Target, spore cortex-lytic protein from Bacillota: MSATGYIQVRAYTSAAQYPLKNVAIVITATDGTAVAMRLTDQSGKIAPIPIPVPPLAESQSPDPAERPYAVVNLYAHLAGYEQTEAENLQVFAGTTTVQNLEMIPLSELPDQWDQSVVYDTPPQNL

Starting minibinder: SEEDRRERYARQQRLIERAEEYFDRSDDPSPAFRRLYQFLLQFLRNGKEISDEELDELLYQLQ

The predicted pose of the binder on its target:
């Protein structure tokens, strides 16, 4: 029986952090399979997405192939904004991983940057 | 019940057809829109639930 971790987002724009409603959030497994799709609410948040994660007892193994977390990718899309991606999100049992998504309006980018922005999510040290 | 399962399947097929019609009407969709459309189709074909309102918003964003 697997354990569960969660993913939450905060989608916003500008330095004043105005929240963005109706951002399409897609969670994929590392093989590209879409496992969840949500729309952000008025606060720029989603219903937290449950993600299966290796049980804590098994996750204490030193074996690198049995990592203590799940890894997923996140894609965010909103019309008029550059598509935003967060790769290699680590989700741990009993915790909620929060991904902050600053969405950039297409009008604020050079013409050659209208594709997508990829956030580099560093591995956690803990 | 089997009747509930048949109704859910029929609804999912109609949702898939709506999404395909929207995409077919697109004139030269960007790579970003094509990617979102592929995620949506995969999501629907895997029997995942989505409300009519959520689908309408996603299809609006494909335009």
């Amino acid at each position: 029986m697997s354990a569960t971790g969660y993913i939450q987002v905060r989608a916003y724009t500008s330095a004043a952090q105005y929240p963005l409603k109706n951002v399409a959030i897609v969670i994929t497994a590392t093989d590209g399979t879409a496992v969840a799709m949500r729309l952000t609410d008025q606060s720029g948040k989603i219903a937290p997405i449950p993600i299966p994660v290796p049980p804590l007892a098994e996750s204490q193994s030193p074996d690198p192939a049995e990592r203590p977390y799940a890894v997923v990718n996140l894609y965010a899309h909103l019309a008029g904004y550059e598509q935003t991606e967060a790769e290699n999100l680590q989700v741990f049992a009993g915790t909620t991983t929060v991904q902050n998504l600053e969405m950039i309006p297409l009008s604020e980018l050079p013409d050659q940057w209208d594709q997508s922005v990829v956030y580099d999510t560093p591995p956690q040290n803990l | 019940s089997e009747e509930d399962r048949r109704e859910r399947y029929a609804r999912q097929q109609r949702l898939i057809e709506r999404a395909e019609e929207y995409f077919d009407r697109s004139d030269d969709p960007s790579p970003a829109f094509r990617r979102l459309y592929q995620f949506l189709l995969q999501f629907l074909r895997n029997g995942k639930e989505i409300s009519d309102e959520e689908l309408d918003e996603l299809l609006y964003q494909l335009q």

All structures and binding outcomes here are computed predictions, and none has been checked by experiment.

## Variant 1: Phe39→Val

Phe39, on the binder's second helix, rests against target Val26, Thr28 and Tyr75. Modelling Phe39→Val against the target places it below the baseline, which for now is the starting design. No reliable bound arrangement emerges. Valine may be too short to cover this patch, and it offers no polar group in exchange.

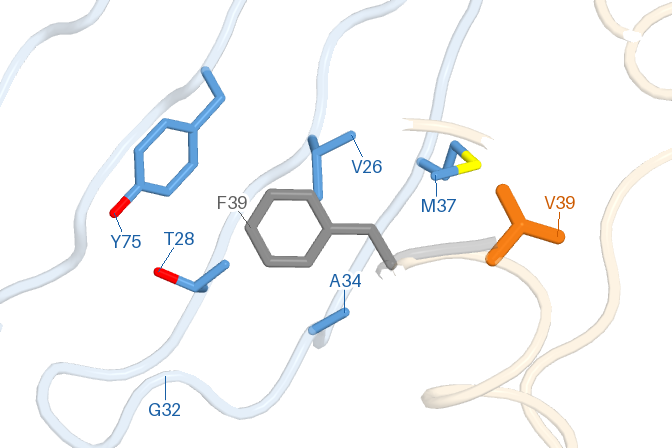
Phe39→Val overlaid on the earlier pose, with the old side chain gray, the new one orange, and target residues including Val26, Thr28 and Tyr75 blue. Dashes in these pictures mark polar contacts in a single prediction; the discussion ignores those that don't recur across predictions.

## Variant 2: Lys48→Arg and Glu57→Asp

Binder Lys48, in a loop, grazes target Val35, while Glu57 on the third helix lies against target Asn22 and Leu39. Together, Lys48→Arg and Glu57→Asp are predicted to disfavor complex formation. The binder's placement becomes uncertain. Both replacements preserve charge, suggesting that length or shape matters at one or both sites.

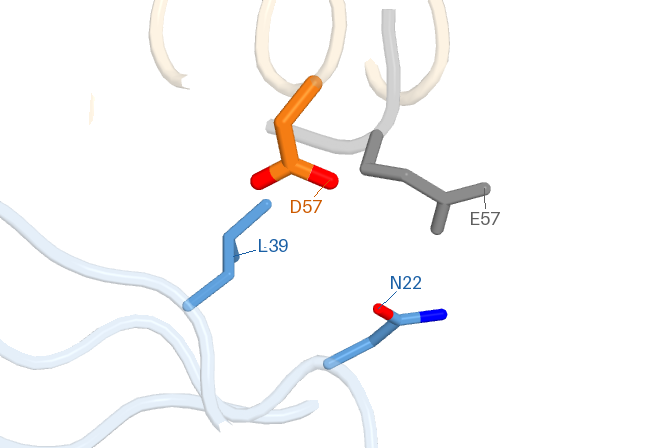
Glu57→Asp overlaid on the earlier pose, beside target Asn22 and Leu39.

## Variant 3: Phe33→Leu and Phe39→Asn

On the binder's second helix, Phe33 has no persistent target contact, and Phe39 covers target Val26, Thr28 and Tyr75. Once both are replaced, the binder is expected to grip about as tightly as the baseline, which is retained. Asn39 keeps only the Val26 contact, and binder Arg35 gains a hydrogen bond to target Gln83 that may offset the lost packing.

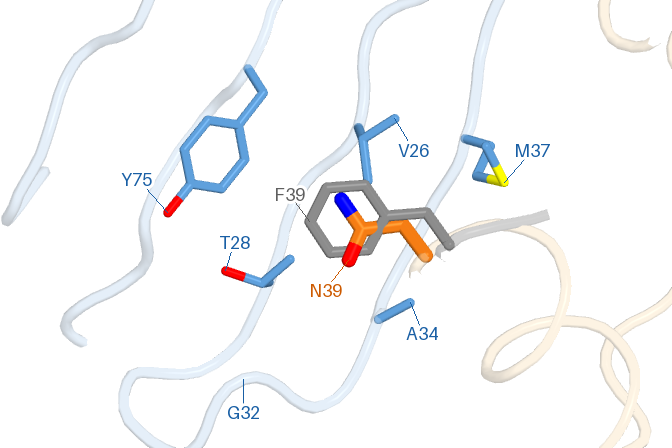
Phe39→Asn near target Val26, Thr28 and Tyr75.

## Variant 4: Lys48→Pro

This replacement alters only the binder loop residue that brushes target Val35. The variant's predicted affinity is lower than the baseline's. It has no dependable pose, and losing so faint a contact hardly explains the result. Proline may restrict the loop that positions the second and third helices.

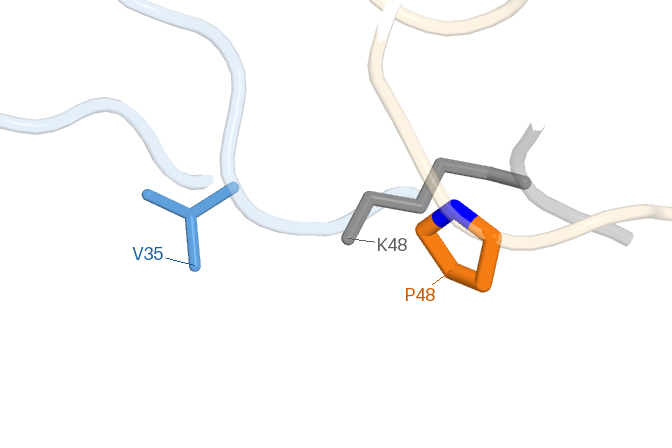
Lys48→Pro beside target Val35.

## Variant 5: Leu40→Ile and Asn46→Tyr

Binder Leu40 sits against target Met37, while Asn46, further along the second helix, makes no lasting contact. In prediction, the variant performs worse than the baseline. Its binding position is unresolved, so the cost could come from the altered branching at 40, the added ring at 46, or both.

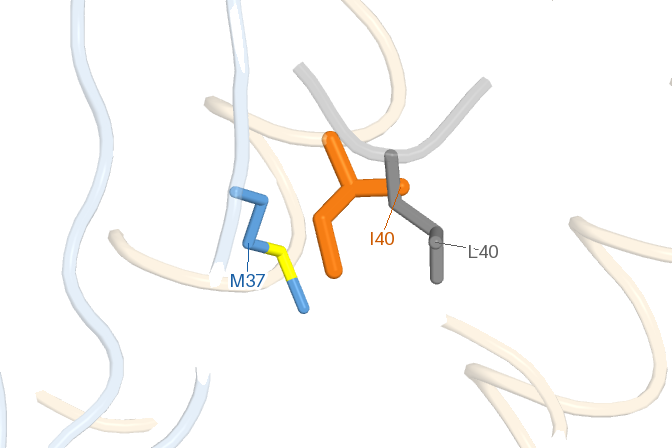
Leu40→Ile beside target Met37.

## Variant 6: Lys48→Asp and Leu58→Val

Binder Lys48 skims target Val35, and Leu58 on the third helix meets target Met37 and Leu39. The modelled complex with both replacements binds less tightly than the baseline. No clear pose results. Valine may fall short of the hydrophobic target strand, though reversing the loop's charge could also contribute.

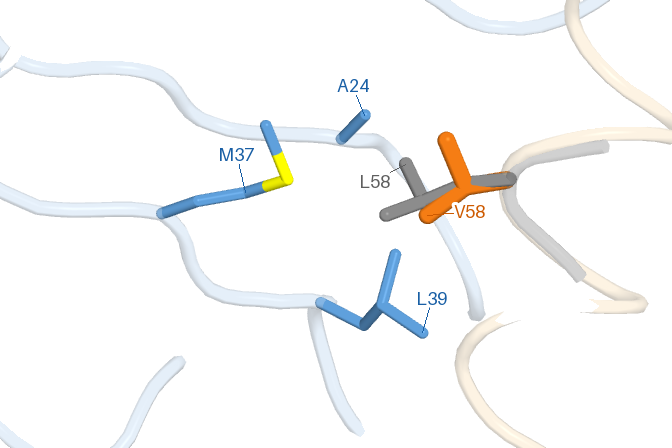
Leu58→Val near target Ala24, Met37 and Leu39.

## Variant 7: Leu40→Ile and Phe43→Ile

Binder Leu40 and Phe43, a helical turn apart, both touch target Met37, and Phe43 also covers target Ala36. Computation places the double replacement below the baseline. The new contacts are uncertain. Losing the broad aromatic face is a plausible cause, but the two changes cannot be separated here.

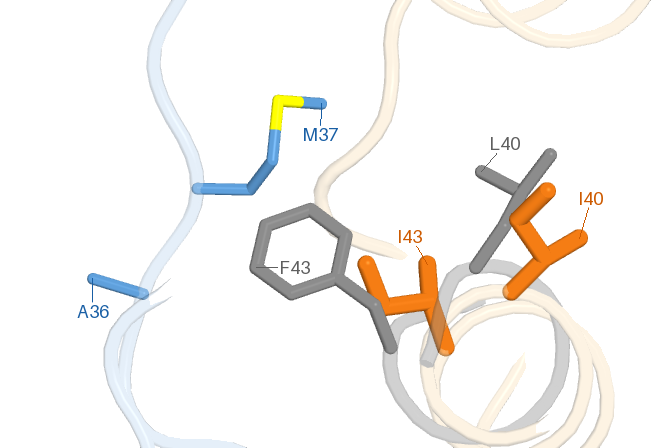
Phe43→Ile and Leu40→Ile beside target Ala36 and Met37.

## Variant 8: Pro31→Leu and Gln61→Glu

Binder Pro31, early in the second helix, has no regular target partner. Gln61, on the third, hydrogen bonds to the backbone of target Asn22 and Ala79 and leans on target His77 and Leu78. The pair is predicted to strongly disfavor complex formation, and no convincing pose remains. Glutamate has nearly glutamine's shape but cannot donate hydrogen bonds to backbone carbonyls, which may explain the loss. An effect of Leu31 is also possible.

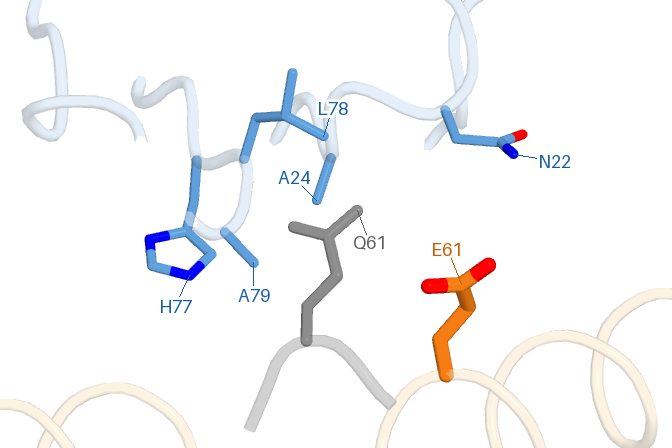
Gln61→Glu overlaid on the earlier pose, near target Asn22, His77, Leu78 and Ala79.

## Variant 9: Leu40→Pro and Gln61→Arg

Binder Leu40 contacts target Met37, and binder Gln61 bridges the target backbone at Asn22 and Ala79. With both replaced, the binder is expected to grip far more loosely than the baseline. It cannot be placed with confidence. Proline probably disturbs the middle of the second helix, and arginine may be too long for glutamine's site.

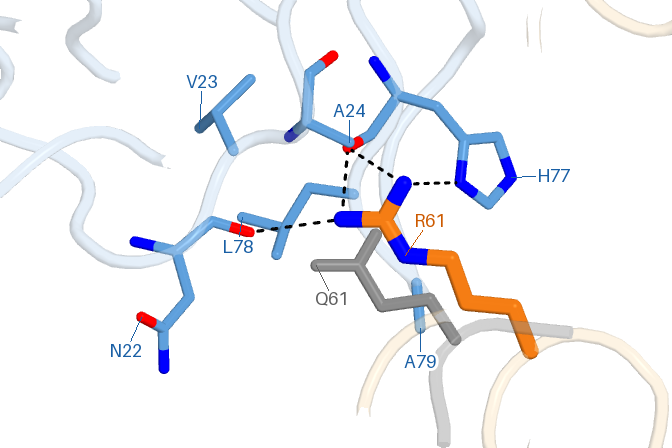
Gln61→Arg near target Asn22, His77, Leu78 and Ala79.

## Variant 10: Phe39→Ala and Gln42→Ala

Binder Phe39 covers target Val26, Thr28 and Tyr75, while binder Gln42 touches target Thr33 and hydrogen bonds to the backbone of target Ala34. The variant's computed affinity is lower than the baseline's, with no well-defined pose. Alanine suits helices, so lost contacts seem a likelier cause than a weakened helix.

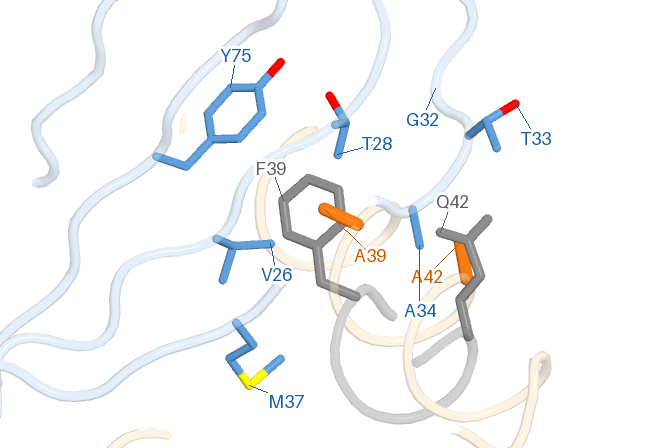
Phe39→Ala and Gln42→Ala near target Val26, Thr28, Thr33, Ala34 and Tyr75.

## Variant 11: Pro31→Leu and Arg35→Leu

Binder Pro31 makes no sustained contact, whereas Arg35 lies along target Tyr75 and forms a salt bridge with target Glu85. This variant is predicted to perform worse than the baseline. Its bound geometry is unclear. Leucine cannot form the salt bridge, a reasonable explanation, although the change at 31 may share the blame.

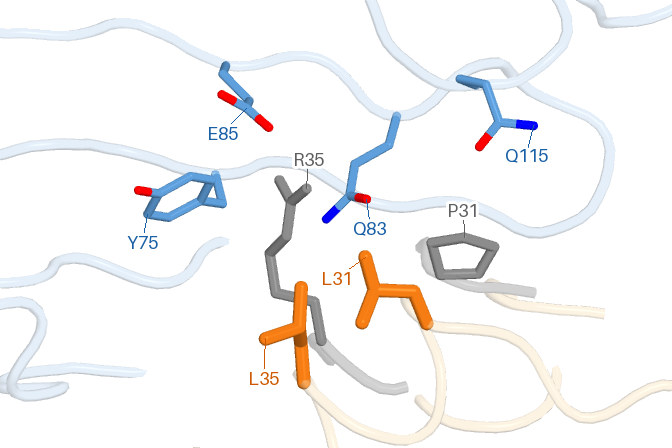
Arg35→Leu and Pro31→Leu overlaid on the earlier pose, near target Tyr75, Gln83 and Glu85.

## Variant 12: Asp4→Thr and Phe39→Asp

Binder Asp4, on the first helix, has no stable contact, and Phe39 lies on target Val26, Thr28 and Tyr75. The modelled complex binds more tightly than the baseline, and both replacements carry forward. Asp39 sits against target Ala34 and Tyr75 and hydrogen bonds to the tyrosine. Binder Phe43 gains contact with target Val35, while binder Leu58 loses target Met37. A short carboxylate is a good partner for a tyrosine hydroxyl and may let the helix settle better, though this variant alone cannot exclude a role for Thr4.

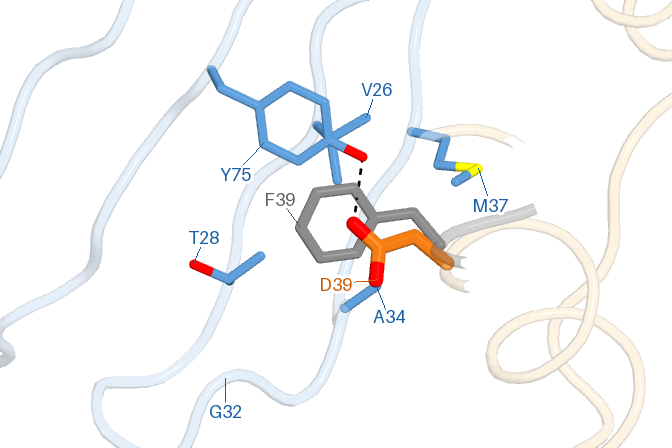
Phe39→Asp near target Val26, Thr28, Ala34 and Tyr75.

## Variant 13: Asp39→Phe

Binder Asp39, the partner of target Ala34 and Tyr75, returns to phenylalanine while Thr4 stays. Modelling places this far below the new baseline, without a trustworthy pose. The reversal isolates position 39: Thr4 alone does not sustain the gain. The likely reason is that phenylalanine cannot accept the hydrogen bond from Tyr75.

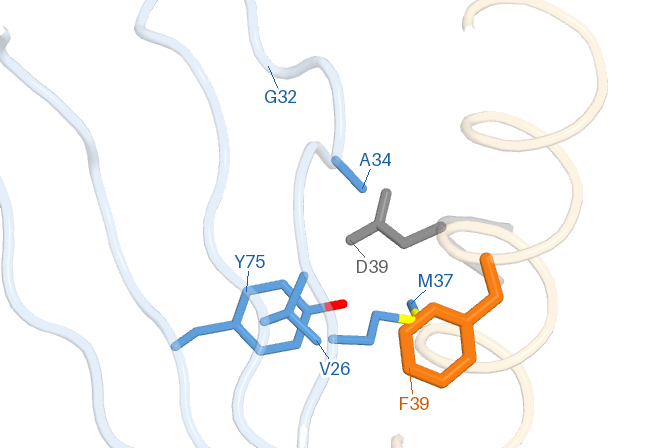
Asp39→Phe overlaid on the earlier pose, near target Val26, Ala34 and Tyr75.

## Variant 14: Glu21→Arg and Phe33→Ala

Binder Glu21, on the first helix, has no consistent target contact, and Phe33 now just grazes target His77. The pair is predicted to favor complex formation and joins the baseline. Arg21 still lacks a target partner and Ala33 only brushes His77, but the backbone of binder Ala32 gains a hydrogen bond to target Gln83. Removing the neighboring ring may permit that bond, although the charge reversal at 21 could matter too.

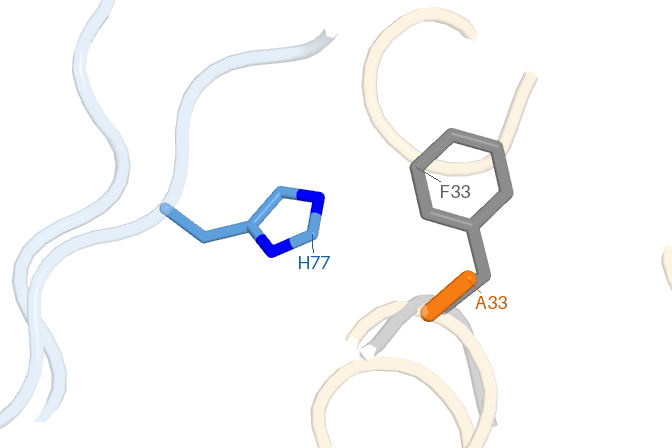
Phe33→Ala beside target His77.

## Variant 15: Glu54→Pro and Tyr60→Glu

On the binder's third helix, Glu54 rests on target Leu39, and Tyr60 makes no lasting contact. After these replacements, the binder is expected to grip far more loosely than the baseline. The pose shifts, Pro54 hardly reaches target Leu39, and the backbone of binder Gln61 loses a hydrogen bond to target His77. Proline may distort the helix, or Tyr60 may have helped to hold it in place.

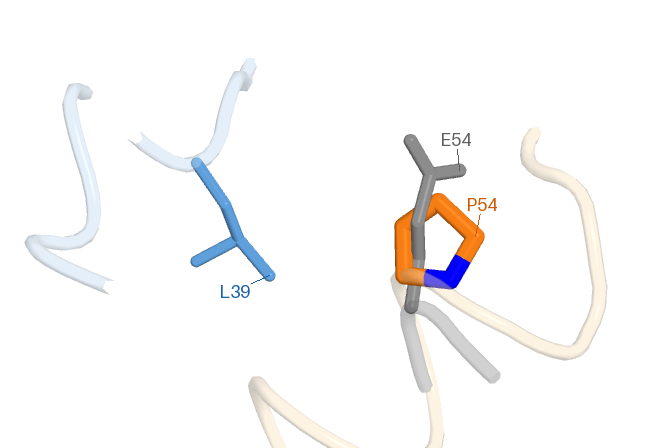
Glu54→Pro beside target Leu39.

## Variant 16: Leu40→Ile

Binder Leu40, which touches target Met37, is replaced on its own. The variant's predicted affinity is higher, and it becomes the baseline. Ile40 keeps the Met37 contact, and binder Leu58 regains contact with target Leu39, so the different branching may adjust how the helices sit. The losses in variants 5 and 7 may therefore reflect the accompanying replacements or the earlier sequence background.

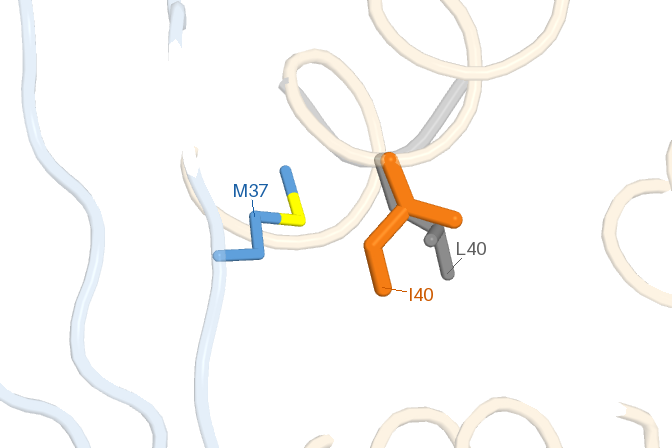
Leu40→Ile next to target Met37.

## Variant 17: Asp39→Phe and Gln61→Tyr

Binder Asp39 touches target Ala34 and hydrogen bonds to Tyr75. Binder Gln61 bonds to target Asn22, Ala79 and His77 and rests on Leu78. The modelled complex binds far less tightly than the baseline.

Phe39 covers target Val26, Thr28 and Tyr75 without a hydrogen bond. Tyr61 touches and bonds to Asn22 and keeps its own backbone bond to His77, but glutamine's bonds to the Asn22 and Ala79 backbone are gone. Binder Ala32 also loses its bond to target Gln83, and binder Glu54 and Glu57 leave target Leu39 and Asn22, respectively. The rings may be too bulky for these polar sites.

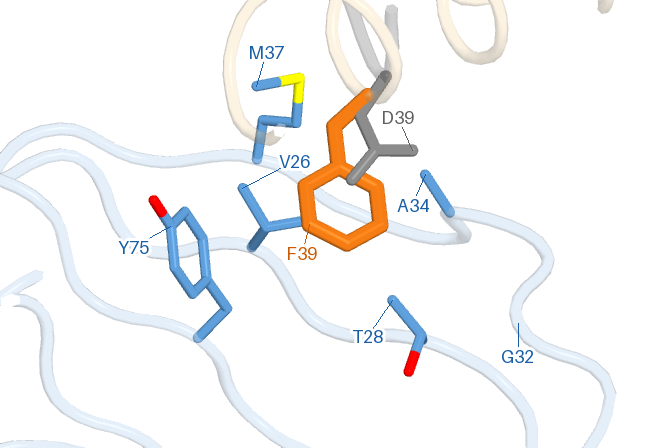
Asp39→Phe near target Val26, Thr28, Ala34 and Tyr75.

## Variant 18: Asp39→Tyr and Glu57→Asn

Binder Asp39 engages target Ala34 and Tyr75, and binder Glu57 spans target Asn22 and Leu39. In prediction, the variant performs worse than the baseline.

Tyr39 lies on target Val26, Thr28 and Tyr75 with no hydrogen bond, and Asn57 retains only target Leu39. Binder Gln42 and Leu58 pick up target Thr33 and Met37, respectively. However, binder Glu54 leaves target Leu39, and binder Ala32 and Gln61 lose their respective bonds to target Gln83 and the Asn22 backbone. The added packing apparently fails to repay the lost hydrogen bonds, though neither replacement is isolated.

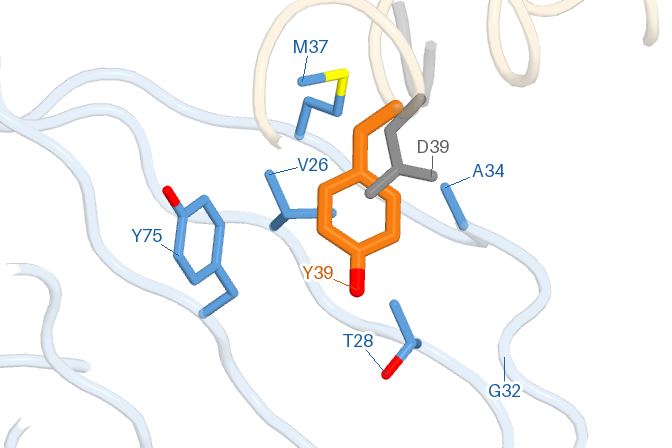
Asp39→Tyr near target Val26, Thr28, Ala34 and Tyr75.

## The resulting design

Variant 16 is the best overall and is predicted to bind far better than the starting design. It carries Asp4→Thr, Glu21→Arg, Phe33→Ala, Phe39→Asp and Leu40→Ile, and its interface is modelled with confidence.

Final sequence: SEETRRERYARQQRLIERAERYFDRSDDPSPAARRLYQDILQFLRNGKEISDEELDELLYQLQ

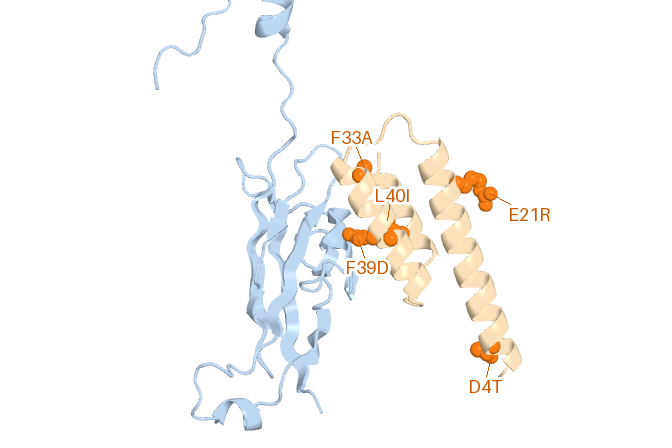
The final complex, with the target pale blue, the binder pale orange and side chains that differ from the start as orange spheres.

## What the predictions favor

The binder's second and third helices carry the interface. The predictions favor a short hydrogen-bond acceptor at binder position 39, with aspartate facing target Tyr75. They also favor hydrophobic side chains along the target's stretch from Ala34 to Leu39: binder Ile40 on Met37, Phe43 across Ala34 to Met37, and Leu58 on Leu39, flanked by the long side chains of Glu54 and Glu57. Of these, only Asp39 and Ile40 are supported by single replacements.

Polar contacts hold the edges. Binder Gln61 offers an amide to the target backbone at Asn22 and Ala79, and binder Arg35 pairs its charge with target Glu85. The backbone of binder Ala32 bonds to target Gln83, perhaps helped by a small residue at 33.

On the binder, the predictions argue against aromatic rings or valine at 39 and proline at 48. Less certainly, because the evidence comes from paired replacements, they also discourage proline at 40 or 54, smaller side chains at 35, 43, 57 or 58, and glutamate, arginine or tyrosine in place of Gln61.